Scientist: The target is an IDEAL domain-containing protein from Bacillaceae.

Target sequence: MIQHFIAKETFTHQIECFCPGNIHSTTLTINKMDILEVREQSFTFHNGWFVQAIINNHGCFYIALEDLDQYFYQGRLITTIDLELNLNYLQLQIDKALEKRDEELFLKSTKQLKESNALKMQIEHFINNEVGNYYSQ

Starting nanobody, numbered sequentially along the chain: QLQLVESGGGLVQPGGSLRLSCEASGFTFGGRLMYWYRQAPGKQRELVAFILLESLTYYADSVKGRFTISRDNAKNTVYLQMNSLRPEDTAIYYCAKLIRDDGINTMYWGKGTPVTVSS

This is the structural model for those sequences.
């Protein structure tokens, strides 16, 4: 089973080294529009569950479920379902702005709609290419 | 306050089925990470399954293919469907939620629901 996320903003993540004292821990920058593919492979370390993540179909690392949950709760990582809900909300805000002749709300909402559409197109393109691509497992 | 209330446990024969439920309150439930643990007599508490969102799920090897975790976000409820039950599945089953607050991780447990698999 596979789950995809898209980064809504640029942020940093501390990669666990799973070594004594965590002496080889490194920082990964996750950039806006990056796509994380989360897979079933998991293991436990220090009372935490870790899952395999692949970023942009290239970099592979393990991420704690609790960090993934927090990034999702914080809105830094978003799913296709969340994007659809946000697009519907933004369309409603645009309709309201037109009804009330609210130029500020209209400009903000249309800008946000364009950004959310870009995120949606990016993740959909990635998923479609992944299915028809060199991935055999 | 955060509360987790398990139900659905009982006595069942080997090969039987049970469905456990965990009703959650006191936190934002929708899609958040939830766990099922169990503790057999004389053993350490162990992870059985977890769920993040509706489809990111994991199972311990001992239950894979027999147990299914699911959720109903409208009811703030997580389920554990247990099929093909074996005597070694006998345990108290706990629903759990990890909450991070001010850098401190706290695992909240339900009271547990006992499951006995015996002929």
């Amino acid at each position: 089973m596979i789950q995809h996320f898209i980064a809504k903003e640029t942020f940093t993540h501390q990669i666990e080294c799973f070594c004594p004292g965590n002496i080889h821990s490194t920082t990964l920058t996750i950039n806006k529009m990056d796509i994380l593919e989360v897979r079933e492979q998991s293991f436990t370390f220090h009372n935490g569950w870790f899952v395999q993540a692949i970023i942009n179909n290239h970099g592979c690392f393990y991420i704690a479920l609790e960090d993934l949950d927090q990034y999702f709760y914080q809105g830094r990582l978003i799913t296709t379902i969340d994007l659809e809900l946000n697009l519907n909300y933004l369309q409603l805000q645009i309709d309201k702005a037109l009804e009330k002749r609210d130029e500020e709300l209209f400009l903000k909402s249309t800008k946000q709609l364009k950004e959310s559409n870009a995120l949606k197109m990016q993740i959909e393109h990635f998923i479609n290419n992944e299915v028809g691509n060199y991935y055999s497992q | 306050q955060l509360q987790l209330v398990e139900s659905g446990g009982g006595l069942v024969q080997p090969g039987g089925s049970l469905r456990l439920s965990c009703e959650a309150s006191g936190f934002t439930f929708g899609g958040r990470l939830m766990y099922w643990y169990r503790q057999a007599p004389g053993k350490q508490r162990e992870l059985v399954a977890f769920i993040l969102l509706e489809s990111l799920t994991y199972y311990a090897d001992s239950v894979k293919g027999r147990f299914t975790i699911s959720r109903d976000n409208a009811k703030n409820t997580v389920y554990l469907q247990m099929n093909s039950l074996r005597p070694e599945d006998t345990a108290i089953y706990y629903c759990a939620k990890l909450i991070r607050d001010d850098g401190i991780n706290t695992m909240y447990w339900g009271k547990g629901t006992p499951v006995t698999v015996s002929s």

Colleague: Every structure and binding outcome here comes from prediction rather than measurement.

Scientist: What does R32K+L56M do to the nanobody?

Colleague: It is predicted to impair binding severely. Originally, R32 in CDR1 forms a salt bridge with target D69 and rests against Y73, while L56 in CDR2 touches target M1, Q3 and V38. Lysine keeps the charge but lacks arginine's flat guanidinium group, which may matter. The variant cannot be placed reliably, so neither mutation can be singled out.

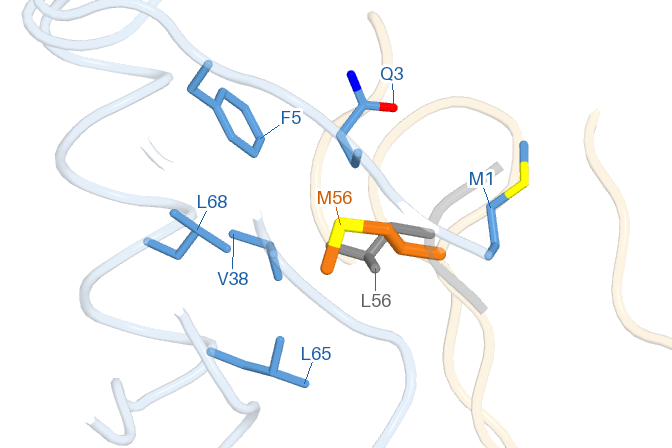
L56M near target M1, Q3 and V38, with the old side chain gray, the new one orange and target residues blue. The close-ups each come from a single predicted structure, whose polar contacts are dashed; the text counts only contacts that most of the models share.

Scientist: And R32G+Y35G, again from the starting design?

Colleague: That is predicted to be strongly deleterious. The glycines remove side chains that engage two target acids: R32's salt bridge to D69 and Y35's hydrogen bond to E66. They may also loosen CDR1, though no dependable pose emerges.

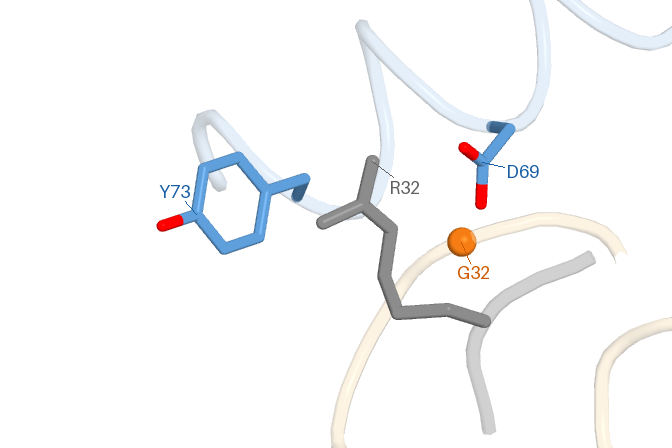
R32G beside target D69 and Y73, with the variant overlaid on the earlier pose.

Scientist: How about R32V+L33Y?

Colleague: Binding is predicted to be badly impaired, and the pose is uncertain. Valine cannot form R32's salt bridge. Binder L33 lies against target helix residues L65, E66 and D69, where tyrosine may be too bulky.

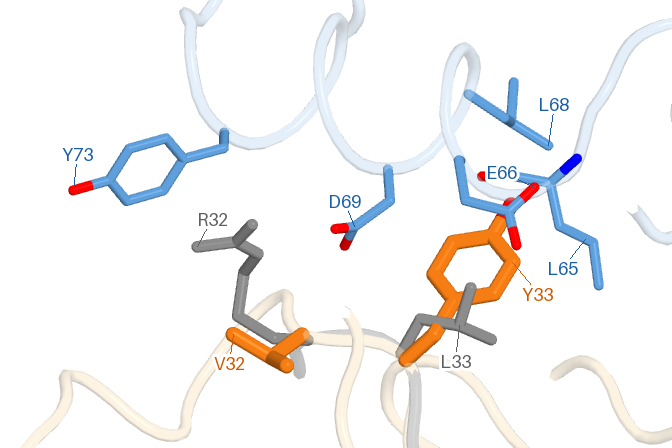
R32V+L33Y near target L65, E66, D69 and Y73, superimposed on the earlier pose.

Scientist: What happens with L33I+Y58N?

Colleague: The pair is predicted to be neutral, so the starting design remains the current lead. I33 keeps the backbone hydrogen bond to target D69 but loses contact with E66. In CDR2, Y58 only grazes target S42, whereas asparagine hydrogen-bonds to it and to the target's E40 backbone. The gains and losses may cancel.

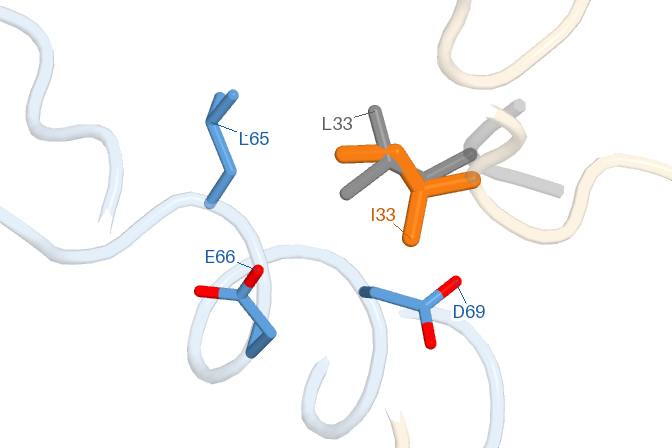
L33I beside target L65, E66 and D69.

Scientist: And G31Y+L33R?

Colleague: This round is predicted to be highly deleterious, with no trustworthy pose. Binder G31 just brushes target F72, and there may be little room for a ring. Arginine at 33 might seem suited to target E66 and D69, but it could crowd the helix where leucine fits.

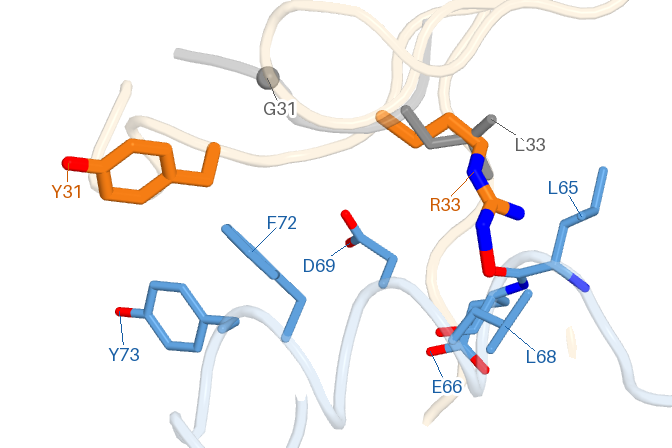
G31Y+L33R near target L65, E66, D69 and F72.

Scientist: What about L33A+L98I?

Colleague: It is predicted to improve binding and becomes the current lead. A33 gives up packing with target L65 and E66 but keeps its backbone bond to D69. In CDR3, I98 touches target E66 as leucine does. Binder R100 now settles against target E66 and D67 and gains a salt bridge to E16, although binder S55 loses its hydrogen bond to target Q3. Alanine may let the loops seat better, but the two mutations aren't separated.

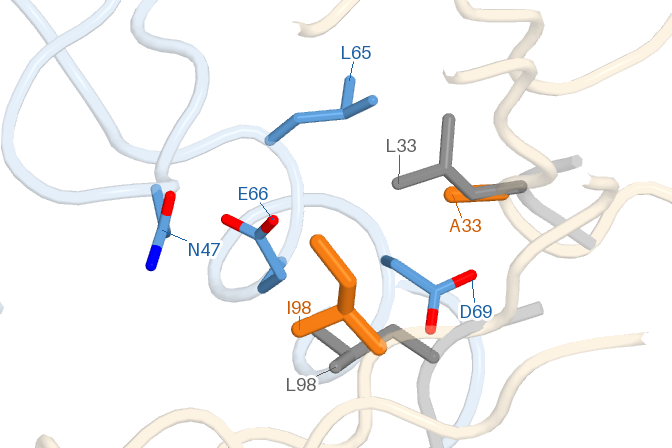
L33A+L98I with target N47, L65, E66 and D69.

Scientist: On that background, what does L52D+Y58E do?

Colleague: It is predicted to impair binding greatly, leaving no reliable pose. In the current lead, binder L52 contacts target L68 and D69. Binder Y58 now lies across target E40, S42, W49 and V51 and hydrogen-bonds to the R39 backbone. Both mutations put negative charge near acidic and hydrophobic residues, so repulsion and the cost of burying charge are plausible causes.

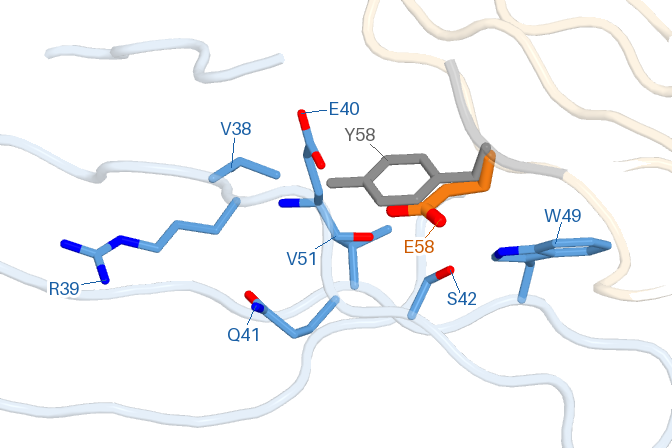
Y58E near target R39, E40, S42 and W49, overlaid on the earlier pose.

Scientist: How does I98L+R100F fare?

Colleague: It is predicted to be deleterious. L98 still touches target E66, but F100 trades arginine's salt bridges with target E16 and D67 for contact with Q70. Binder Y35 and K97 also lose their polar links to target E66 and D69, suggesting a disturbance beyond the mutated sites.

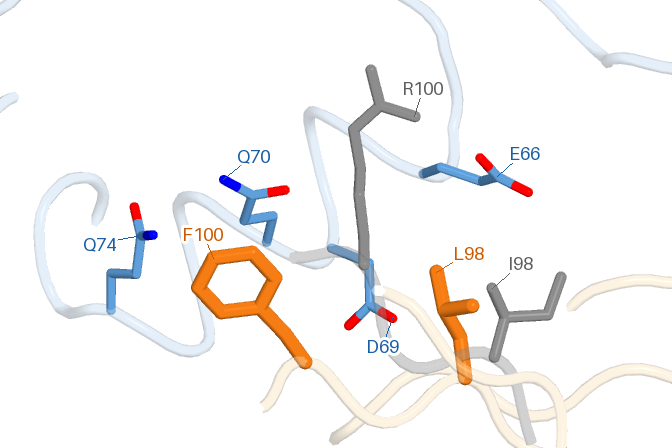
I98L+R100F near target E66, D69 and Q70, with the old binder overlaid on the new pose.

Scientist: And Y58W+Y59W?

Colleague: The tryptophans are predicted to impair binding. W58 only skims target E40 and S42, losing tyrosine's broad packing and its bond to the target backbone. Binder position 59 has little contact before or after. New contacts from binder Y35 and Y37 to target W49 apparently don't compensate.

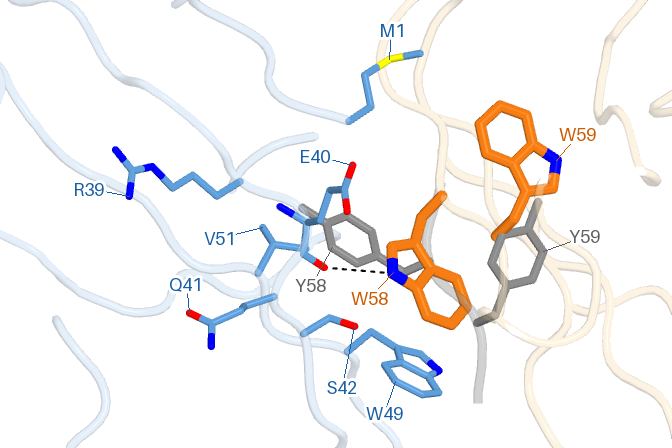
Y58W+Y59W with target R39, E40, S42 and W49.

Scientist: What comes of I98F+R100E?

Colleague: A deleterious effect is predicted. F98 maintains contact with target E66, while E100 rests on target Q70 and the salt bridges from that position disappear. Reversing the charge probably suits this acidic patch poorly.

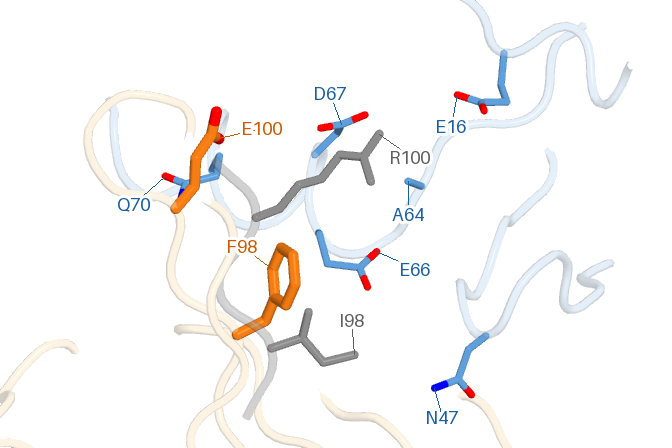
I98F+R100E among target E16, E66, D67 and Q70.

Scientist: What about F50M+R100H?

Colleague: Together they are predicted to impair binding. In CDR2, M50 keeps contact with target L65 but loses phenylalanine's aromatic partner, W49. Binder H100, shorter than arginine and mostly uncharged, touches target Q70 instead of pairing with the acids. Either loss could contribute.

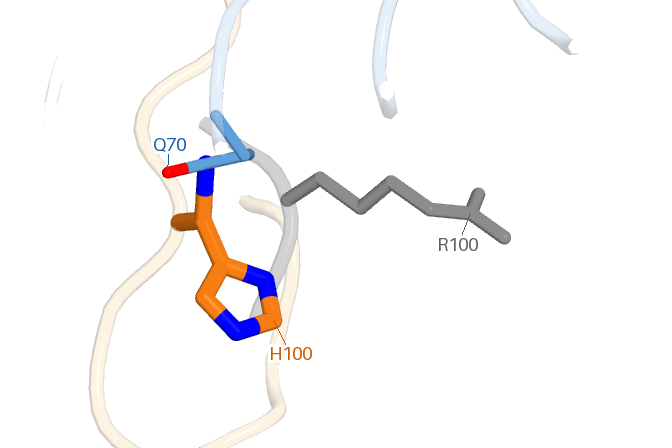
R100H beside target Q70, with the old binder superimposed on the new pose.

Scientist: And Y59I+I98R?

Colleague: That combination is predicted to be neutral and isn't carried forward. R98 adds a salt bridge to target E66 and a hydrogen bond to the N47 backbone, and binder S55 regains target Q3. However, I59 makes no lasting contact, and its neighbour Y58 lets go of target R39, E40 and S42. Those losses may offset the gains.

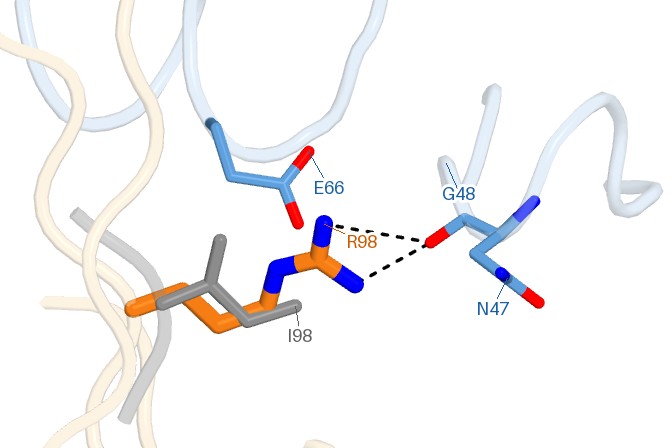
I98R with target N47, G48 and E66.

Scientist: What does S55N+R100W do?

Colleague: It is predicted to be deleterious. Binder position 55 stays peripheral, near target M1. W100 lies against target Q70 and Y73 and makes a backbone hydrogen bond to Y73, but arginine's salt bridges are gone. As with phenylalanine there, binder Y35 and K97 lose their bonds to target E66 and D69.

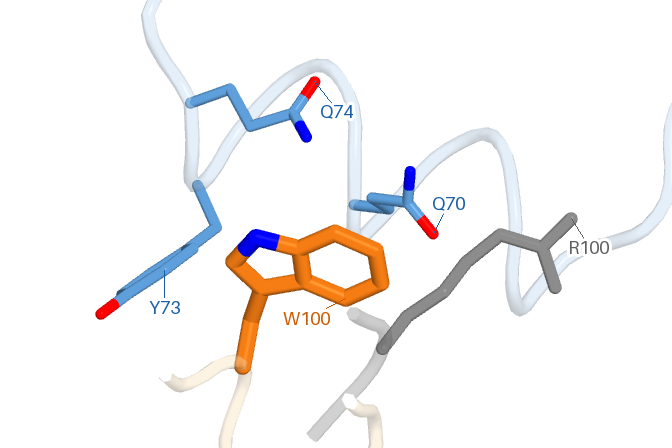
R100W near target Q70, Y73 and Q74, with the old binder overlaid on the new pose.

Scientist: How about L53I+Y58G?

Colleague: This pair is predicted to be beneficial, making it the current lead. In CDR2, I53 keeps target Q3 and F72 but loses F5. G58 abandons tyrosine's packing and hydrogen bond, scarcely reaching target W49. Binder S55 recovers its bond to target Q3, but the contacts don't really explain the improvement.

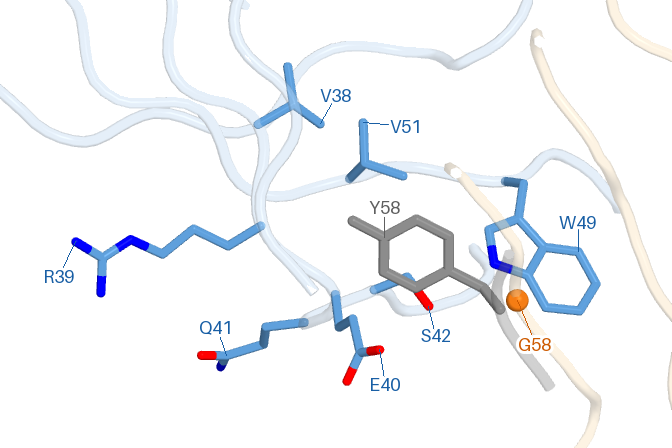
Y58G beside target R39, E40, S42, W49 and V51.

Scientist: From there, what about I53L+N105D?

Colleague: Binding is predicted to improve, so both mutations enter the current lead. The restored leucine regains target F5. In CDR3, N105 hardly reaches target E66, and aspartate makes no stable contact. Elsewhere, binder R100 gains a salt bridge to target E66 and binder F50 reaches target S42, while binder L52 and S55 lose target D69 and Q3, respectively. Leucine may fit the aromatic patch better, but an indirect effect of D105 is also possible.

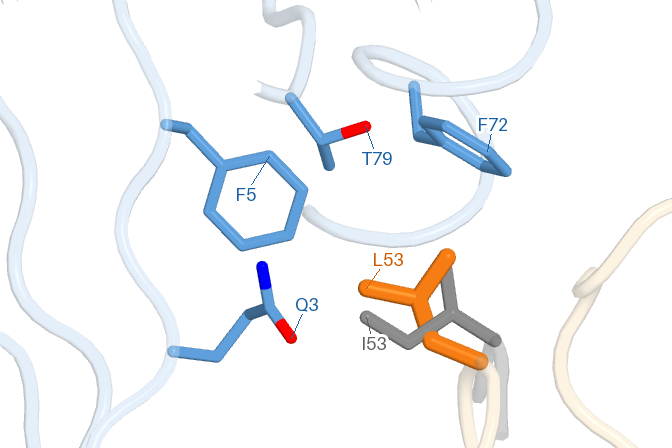
I53L with target Q3, F5, F72 and T79.

Scientist: And Y35D+R100N?

Colleague: They are predicted to impair binding. Y35 lies against target W49 and L65 and hydrogen-bonds to E66, whereas aspartate offers only a hydrogen bond to W49. N100 hydrogen-bonds to target D67 and Q70 but cannot form salt bridges. Binder D105 also ends up near target E66, so unfavorable electrostatics may contribute.

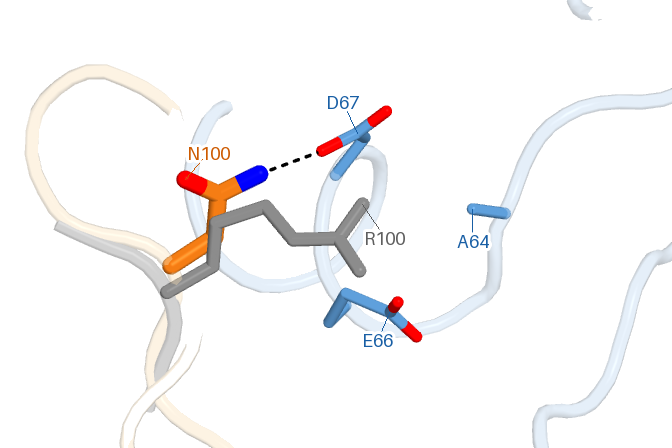
R100N near target A64, E66 and D67.

Scientist: What happens with R32Y+G58Y?

Colleague: It is predicted to be strongly deleterious. Y32 touches target F72 and Y73 but loses arginine's salt bridge to D69 and hydrogen bond to Q70. Y58 recovers its broad contacts, yet the pose shifts, and binder A33 and Y35 come away from target L65. Since earlier leads tolerate Y58, losing R32 is the likelier cause, though this round doesn't isolate it.

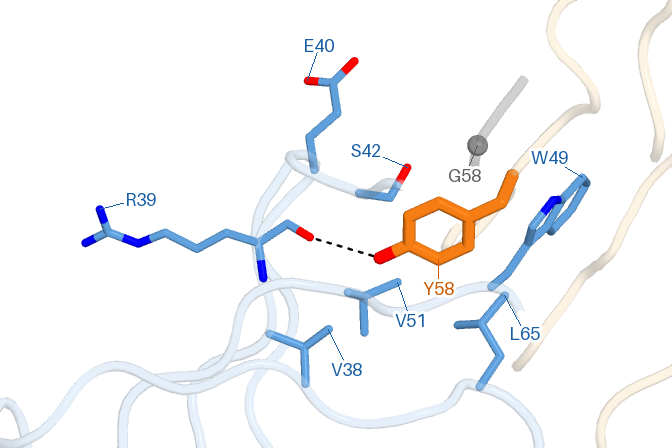
G58Y among target R39, E40, S42, W49, V51 and L65.

Scientist: Which design ranks highest overall?

Colleague: The one carrying L33A+Y58G+L98I+N105D, which is predicted to bind far better than the start and has a confidently modelled interface.

Its sequence: QLQLVESGGGLVQPGGSLRLSCEASGFTFGGRAMYWYRQAPGKQRELVAFILLESLTGYADSVKGRFTISRDNAKNTVYLQMNSLRPEDTAIYYCAKIIRDDGIDTMYWGKGTPVTVSS

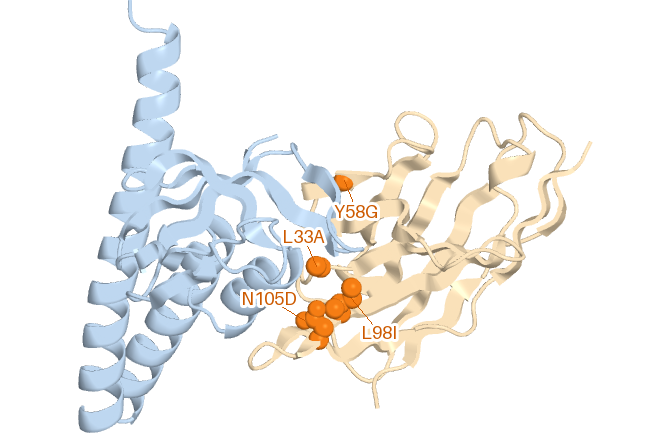
The whole final complex, with the target pale blue, the binder pale orange and side chains that differ from the start as orange spheres.

Scientist: So what does this target want from a binder?

Colleague: The predictions favor positive charge facing its acidic helix: binder R32 and K97 at target D69, and binder R100 at target E66 and D67. Every variant replacing R32 fares far worse, even with lysine, and every one replacing R100 fares worse, though each carries a second mutation.

Around those charges, they favor hydrophobic packing. Binder Y35 and F50 cover target W49 and L65, with Y35 also hydrogen-bonding to E66 and framework L47 joining in at W49. Binder L52 meets target L65 and L68, binder L53 meets target F5 and F72, and binder L56 and I98 touch target V38 and E66, respectively.

The best design has small residues at binder positions 33 and 58. The predictions argue against tyrosine or arginine at 33, against acids at 35, 52, 58 or 100, and against exchanging either arginine's salt bridges for aromatic contact, bearing in mind that all these inferences come from paired mutations.